# Mutations in a nanobody against an Oxynema nuclease

The target was a nuclease from Oxynema: MSDLSLNEIVDQLRELTRDLYWFSESDYAWEVRILPEATIAPETVRQQSQKPANAEIETVEFDPFFQRAVEEKDWYGDRERETVGRYRQLVQFLQENLHDLIVYRVGAIEVEIFVFGKTKTGEVVGLNTISVET

The starting nanobody, numbered sequentially along its chain: QVQLVESGGGSVQAGGSLRLSCAASGSIASFFRVGWYRQAPGKQRELVAAIDINGTLDYADFVKGRFTISRDNAKNTVYLQMNSLKPEDTAVYYCKAIRISRGDRLEVYEYWGQGTQVTVSS

Computed backbone of the complex, before any changes:
């Protein structure tokens, strides 16, 4: 299996998330992010957010976080099944190319979501979106 | 465009020390991440040590306190002090730097040096 460079991972993440939305009370696109340090820690993640320094931060396991996005429901039509397929491809790519995958939730109401993992060469890269939860 | 030139490699007996230098053609303070990687014959390239833009240090597990990465921003140089060298440390050592740009979209630029040979004999 060939190893992707950081640039290739970023480019693939951008393509995999093009016109892909996280569905909540308002739909938001995904953005590619790189952390400025090798350690994935709450303080580093909070600094990447637009929330104040005292904002609540919560970790979520990667698989449970994506469960609703990769699950097909019997009533889904073609568009919903296409979206599930897109998320399955994204999840597979993340799992194959990054390790120590973790999800952070920052703040409340307009919750900033960060999905991060480490490349084989030690860089921390991932995705950011917003989940509106009133 | 950034050029990276490694130096300081060579042959040494087990237990010895070497200091690798990576001279950059531009300011290293703006590098998002800079560090050392190595590749032995028949093996994949692997991280040895890196410094992130925030100053965080990242060492591979096999280093076990034997190596120390550092930088001198005034000289635009990154160092790897290698102590207690073992034959299994024999490899070509590469300097790698990453720049990012946040213009209209995130752009990642990766730069590699040509490598310097480290040979540790028993």
């Amino acid at each position: 299996m060939s190893d992707l460079s950081l640039n290739e991972i970023v480019d693939q993440l951008r393509e995999l998330t093009r016109d892909l939305y996280w569905f909540s009370e308002s739909d938001y696109a995904w953005e590619v992010r790189i952390l400025p340090e090798a350690t994935i820690a709450p303080e580093t993640v909070r600094q990447q957010s637009q929330k104040p320094a005292n904002a609540e931060i919560e970790t979520v396991e990667f698989d449970p976080f994506f469960q609703r996005a990769v699950e097909e429901k019997d009533w889904y039509g073609d568009r919903e099944r296409e979206t599930v397929g897109r998320y399955r491809q994204l999840v597979q790519f993340l799992q194959e190319n990054l390790h120590d995958l973790i999800v952070y939730r920052v703040g409340a109401i307009e919750v900033e979501i960060f999905v991060f993992g480490k490349t084989k060469t030690g860089e921390v890269v991932g995705l950011n979106t917003i989940s509106v939860e009133t | 465009q950034v050029q990276l030139v490694e130096s300081g490699g060579g042959s040494v007996q087990a237990g010895g020390s070497l200091r690798l230098s990576c001279a950059a053609s531009g300011s290293i303070a703006s590098f998002f991440r800079v560090g050392w990687y190595r590749q032995a014959p028949g093996k994949q390239r692997e991280l040895v040590a890196a410094i992130d833009i925030n100053g965080t240090l990242d060492y591979a597990d096999f280093v076990k306190g034997r190596f120390t990465i550092s930088r001198d921003n005034a000289k635009n140089t990154v160092y790897l002090q290698m102590n207690s060298l073992k034959p299994e440390d024999t490899a070509v050592y590469y300097c790698k730097a990453i720049r990012i740009s946040r213009g209209d979209r995130l752009e990642v630029y990766e730069y590699w040096g040509q490598g310097t040979q480290v040979t540790v004999s028993s």

All structures and changes in binding described here were computed, and none was checked by experiment.

1. The first mutant put histidine in place of the nanobody's Thr56, which hydrogen-bonded to target Glu37, and phenylalanine in place of Ser101, which had no steady contact. The pair was a large predicted loss for binding. No reliable complex emerged to show which mutation was responsible.

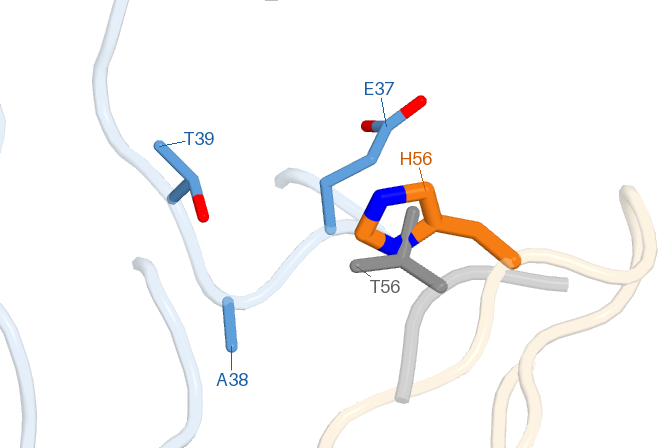
Histidine in place of Thr56 near target Glu37 and Ala38, with the old side chain gray, the new one orange and the target blue. Only one of the repeated predictions is pictured each time, with dashes for its possible hydrogen bonds; the text goes by what most predictions agree on, which may be fewer bonds.

2. Isoleucine replaced Asp52, which lay against the target's Pro36–Ala38 loop; lysine replaced Ile98, which touched target Leu6 and Glu123; and proline replaced Arg105, beside target Arg14. Put simply, this binder was predicted to stick far less tightly. Its placement was uncertain, but a charge beside the target's hydrophobic Leu6 may have contributed.

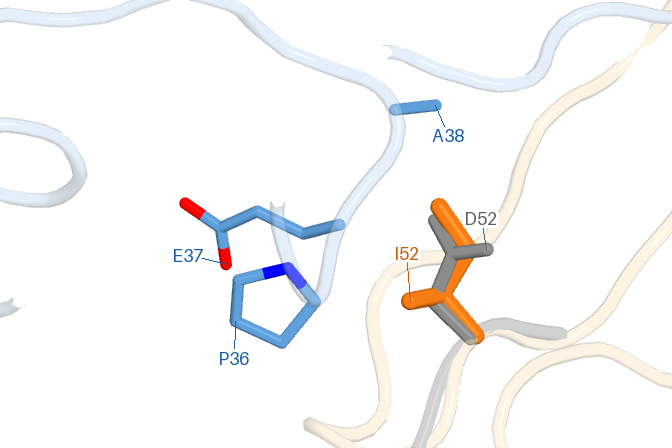
Isoleucine in place of Asp52, overlaid on the earlier pose, with target Pro36, Glu37 and Ala38.

3. Leucine went in place of Thr56, the hydrogen-bond partner of target Glu37. The substitution reduced predicted affinity. Leucine kept contact without the bond, and binder Ile53 left target Pro36. A purely hydrophobic side chain probably suited the acidic neighbour poorly.

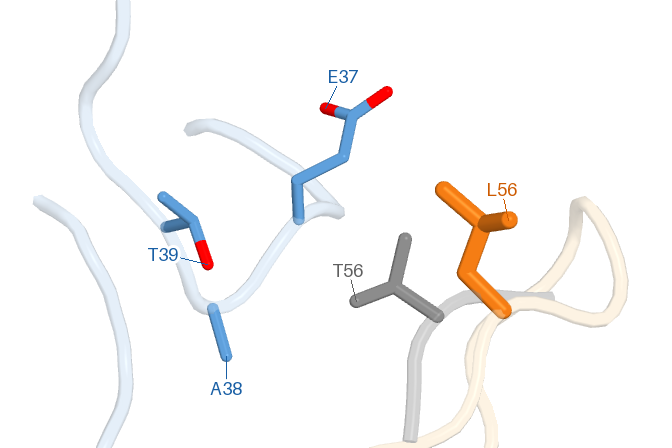
Leucine in place of Thr56, with target Glu37, Ala38 and Thr39.

4. Glycine replaced Phe32, which covered target Ile34, Leu35 and Pro36; tyrosine replaced Asp58, against target Ala38; and valine replaced Ile100, against target Ile34. The computed verdict was severe impairment. There was no dependable structure, though removing the aromatic ring from a hydrophobic patch was a plausible cause.

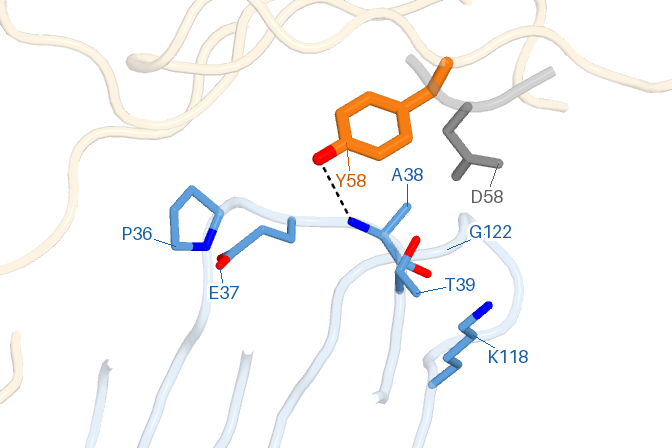
Tyrosine in place of Asp58, with target Ala38 and its neighbours.

5. Tyrosines went in place of both Phe32, on target Ile34–Pro36, and Asp58, on target Ala38. Together they were a predicted loss for binding. They hydrogen-bonded to the target backbone at Leu35 and Ala38 respectively, but binder Tyr37 and Glu110 lost their bonds to target Thr121 and Asn7. Accommodating the tyrosines may have shifted the nanobody.

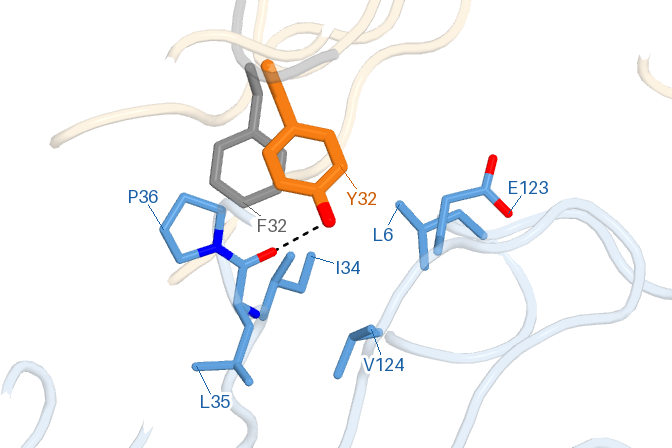
Tyrosine in place of Phe32, with target Ile34, Leu35 and Pro36.

6. Arginine alone went in place of Phe32, the ring over target Ile34–Pro36. The binder was expected to stick far less tightly. It could not be placed with confidence, suggesting that this patch needed a nonpolar partner.

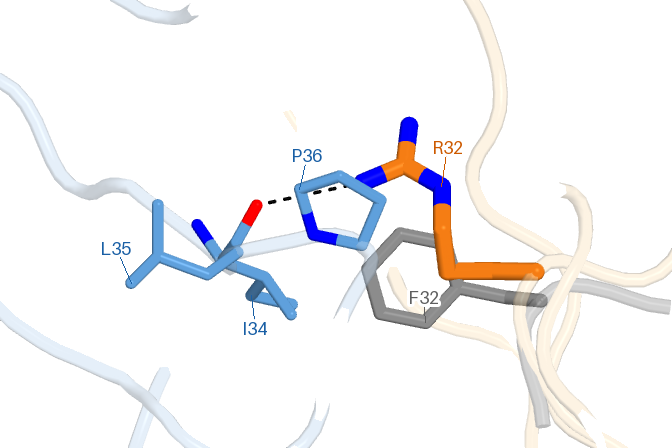
Arginine in place of Phe32, with target Ile34, Leu35 and Pro36.

7. Asparagine replaced Lys96, which formed a salt bridge from CDR3 to target Glu123. The substitution sharply reduced predicted affinity. No trustworthy complex resulted; presumably the short, neutral amide could not stand in for the charge pair.

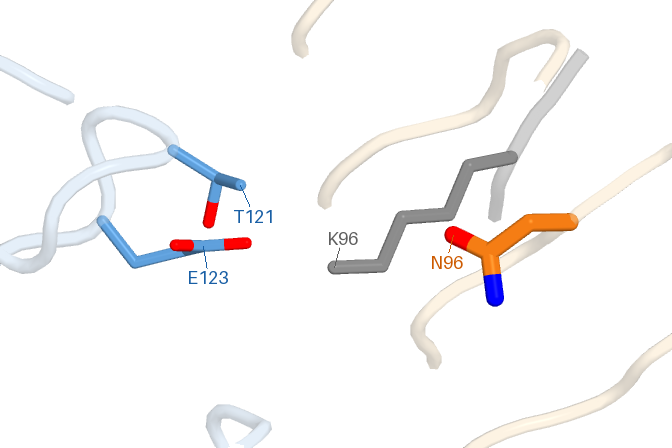
Asparagine in place of Lys96, with target Thr121 and Glu123.

8. Glutamine went in place of Asp52 in CDR2, which touched target Pro36 and Glu37 and hydrogen-bonded to the Ala38 backbone. The computed verdict was improvement, making this the best design so far. Glutamine lay against all three residues and bonded to the Pro36 backbone instead. Longer reach and the removal of a negative charge beside Glu37 may both have helped.

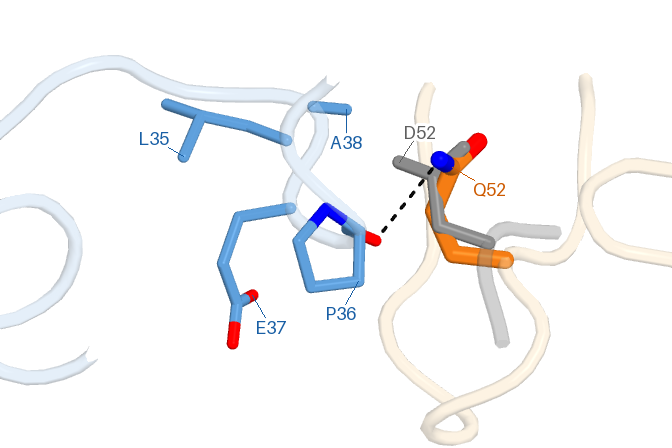
Glutamine in place of Asp52, with target Pro36, Glu37 and Ala38.

9. Serine replaced the new Gln52, which spanned target Pro36–Ala38, and arginine replaced Thr56, which now only grazed that loop. This was a predicted loss for binding. Arginine reached target Glu37, while serine kept the backbone bond but touched only Pro36. Binder Arg33 also traded its bond to target Thr121 for one to Pro36. Thinner coverage of the loop or that rearrangement could have been the cost.

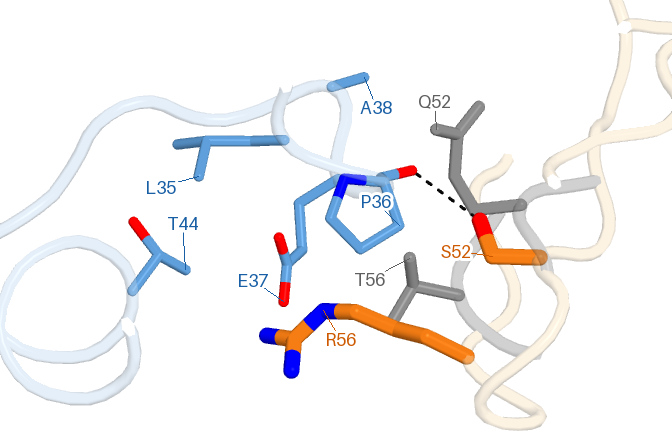
Serine in place of Gln52 and arginine in place of Thr56, with target Leu35–Ala38.

10. Tryptophan went in place of Gln52, the backbone partner of target Pro36. Put simply, the binder was modelled to stick less tightly. Tryptophan covered the same three loop residues without the hydrogen bond, and contacts gained elsewhere did not compensate. The rigid indole may have been too bulky.

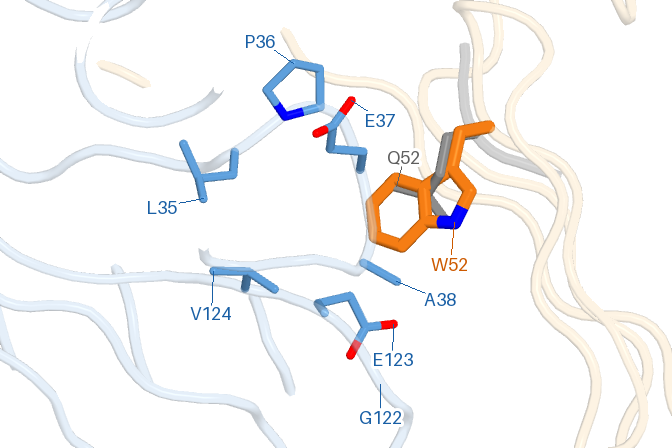
Tryptophan in place of Gln52, with target Leu35–Ala38 and Gly122–Val124.

11. Isoleucine replaced Phe31, which had no lasting contact; tyrosine replaced Gln52, on target Pro36–Ala38; and valine replaced Ile100, on target Ile34. The substitutions enhanced predicted affinity, and all three were carried forward. Tyrosine covered the loop and bonded to the Glu37 backbone, valine still touched Ile34, and Ile31 stayed off the target. Binder Asn54 and Lys96 gained bonds to target Pro36 and Thr121. A better fit around the loop seemed likely, though no mutation could be credited alone.

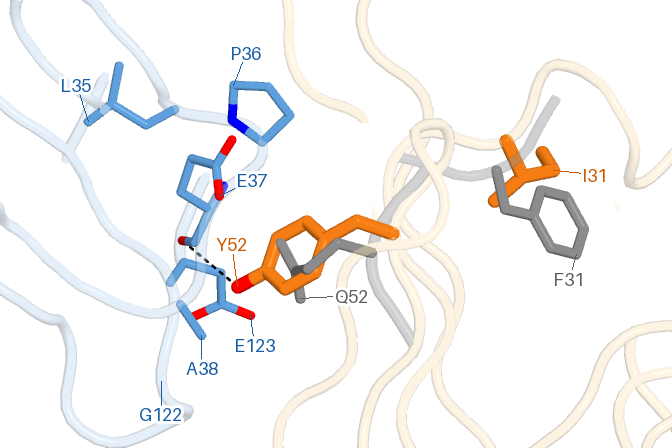
Tyrosine in place of Gln52 and isoleucine in place of Phe31, with target Leu35–Ala38.

12. Methionine replaced Ile98, against target Leu6 and Glu123, and lysine replaced Leu106, which nestled among target Val10, Val32, Arg33 and Ile34. The computed verdict was severe impairment. No reliable pose was found, but burying lysine in that largely hydrophobic site was probably costly.

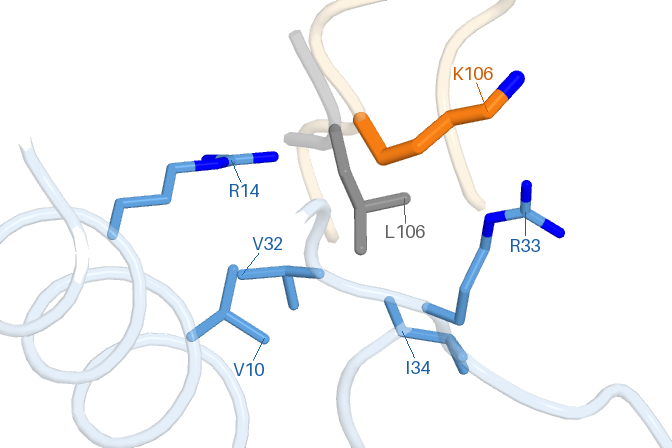
Lysine in place of Leu106, with target Val10, Arg14 and Val32–Ile34.

13. Histidine in place of Thr56, which only brushed target Pro36–Ala38, was again paired with phenylalanine in place of Ser101, which had no steady partner. The pair was a predicted gain for binding and joined the best design so far. Histidine rested against target Glu37, while phenylalanine found no regular contact. Binder Tyr52 lost its backbone bond, and binder Glu107 was no longer near the like-charged target Asp11. These contacts did not clearly explain the reversal from the first mutant; the intervening mutations apparently mattered.

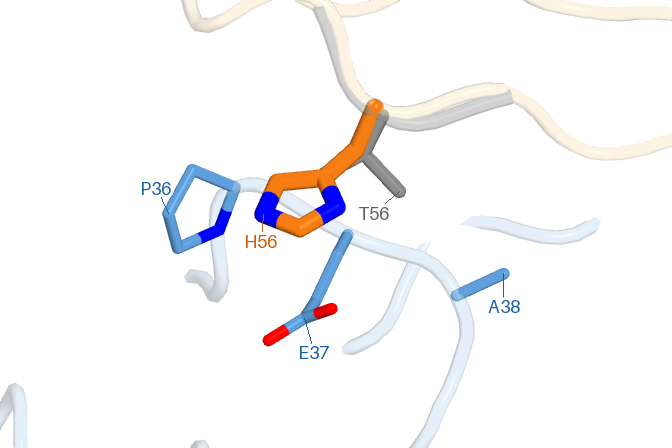
Histidine in place of Thr56, with target Pro36, Glu37 and Ala38.

14. Phenylalanine replaced Tyr52, on target Pro36 and Glu37, and asparagine replaced Arg105, against the like-charged target Arg14. The binder was predicted to stick less tightly. Phenylalanine added contact with target Ala38, and asparagine touched Arg14 without the repulsion, so the contacts left the loss unexplained.

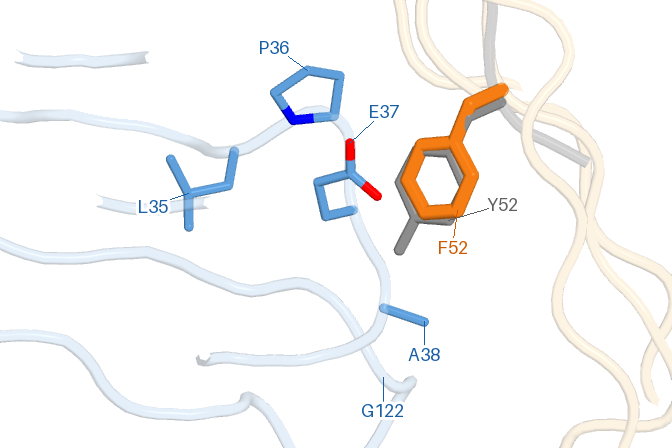
Phenylalanine in place of Tyr52, with target Leu35–Ala38 and Gly122.

15. Lysine replaced the binder's Arg33, which bonded to target Thr121 and formed a salt bridge with Glu123, and tryptophan replaced Tyr52, on target Pro36 and Glu37. The substitutions reduced predicted affinity. Lysine preserved both interactions, while tryptophan spread to target Ala38 and Glu123, and binder Asp58 lost touch with Ala38. Crowding by the indole was again plausible.

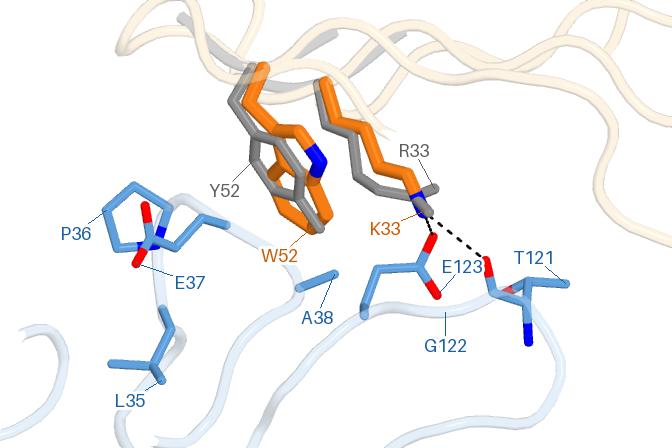
Tryptophan in place of Tyr52 and lysine in place of binder Arg33, with target Leu35–Ala38 and Thr121–Glu123.

16. Serine went in place of Arg105, which leaned on target Arg14. The computed verdict was essentially no change, and arginine was retained. Serine scarcely reached Arg14, so lost packing may have offset the relief from repulsion.

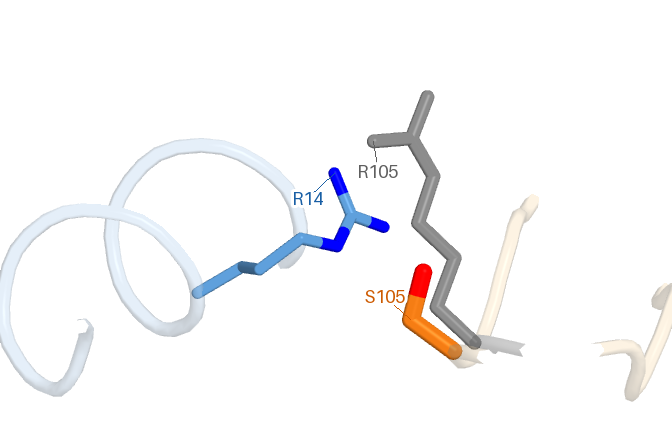
Serine in place of Arg105, with target Arg14.

17. Valine replaced Tyr52, on target Pro36 and Glu37; aspartate replaced Asn54, bonded to the target's Pro36 backbone; and asparagine replaced Leu106, between target Val10 and Val32–Ile34. The combination was a large predicted loss for binding. With no dependable structure, lost hydrophobic packing and an added acid near Glu37 were only suspects.

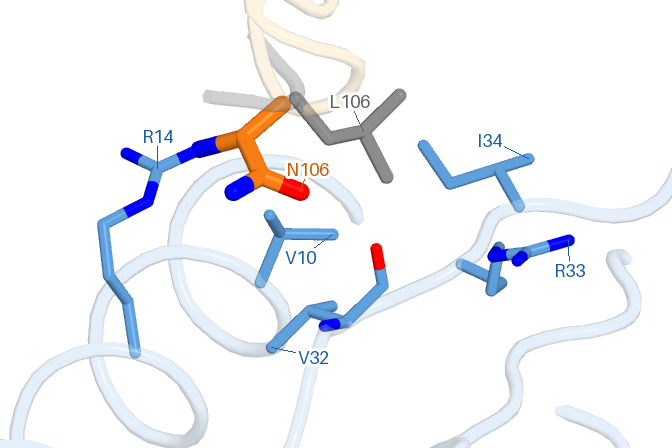
Asparagine in place of Leu106, with target Val10, Arg14 and Val32–Ile34.

18. Aspartate replaced the binder's Arg33, paired with target Glu123, and tyrosine replaced Leu106, against target Val10 and Val32–Ile34. Put simply, the binder was expected to stick far less tightly. Its position was uncertain; the reversed charge probably repelled Glu123, and tyrosine may have overfilled the leucine's site.

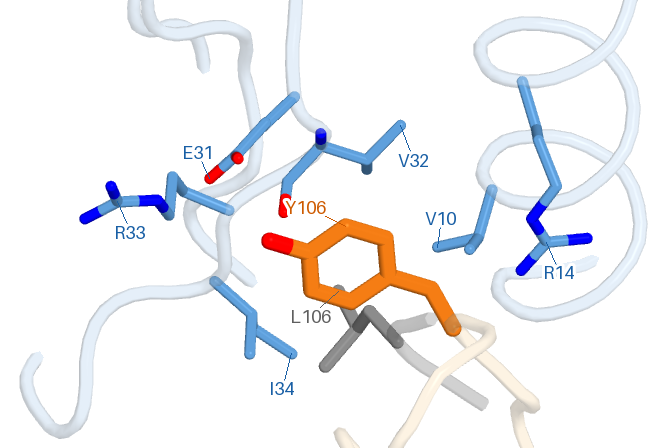
Tyrosine in place of Leu106, overlaid on the earlier pose, with target Val10, Arg14 and Val32–Ile34.

The best design overall was mutant 13, which had a confidently modelled interface and was predicted to bind far better than the start. It carried Ile31, Tyr52, His56, Val100 and Phe101: QVQLVESGGGSVQAGGSLRLSCAASGSIASIFRVGWYRQAPGKQRELVAAIYINGHLDYADFVKGRFTISRDNAKNTVYLQMNSLKPEDTAVYYCKAIRVFRGDRLEVYEYWGQGTQVTVSS

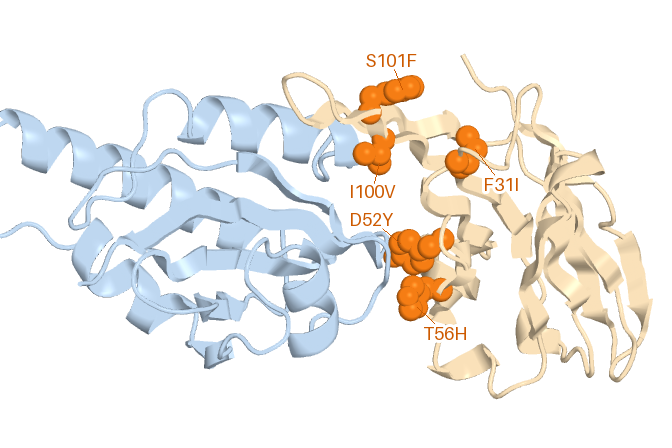
The final complex, with the target pale blue, the binder pale orange and the mutated side chains as orange spheres.

Against this target, the predictions favored hydrophobic side chains along the helix and neighbouring strand: binder Phe32 over target Ile34–Pro36, Val100 on target Ile34, Leu106 between target Val10 and Val32–Ile34, and Ile98 and Val108 on target Leu6. They also favored positive charges at binder positions 33 and 96, pairing with target Glu123 and joining binder Tyr37 in hydrogen bonds to target Thr121.

Every predicted gain included a change facing the target's Pro36–Ala38 loop. There the models preferred glutamine or tyrosine at binder position 52, both neutral, polar and fairly long. Histidine at 56 together with phenylalanine at 101 was favored only after the other changes were in place, while binder position 105 tolerated serine. The predictions argued against arginine at binder position 32, tryptophan at 52, leucine at 56 and loss of the charge at 96. Less directly, through combined mutations, they also argued against an acid at 33 or replacing Leu106.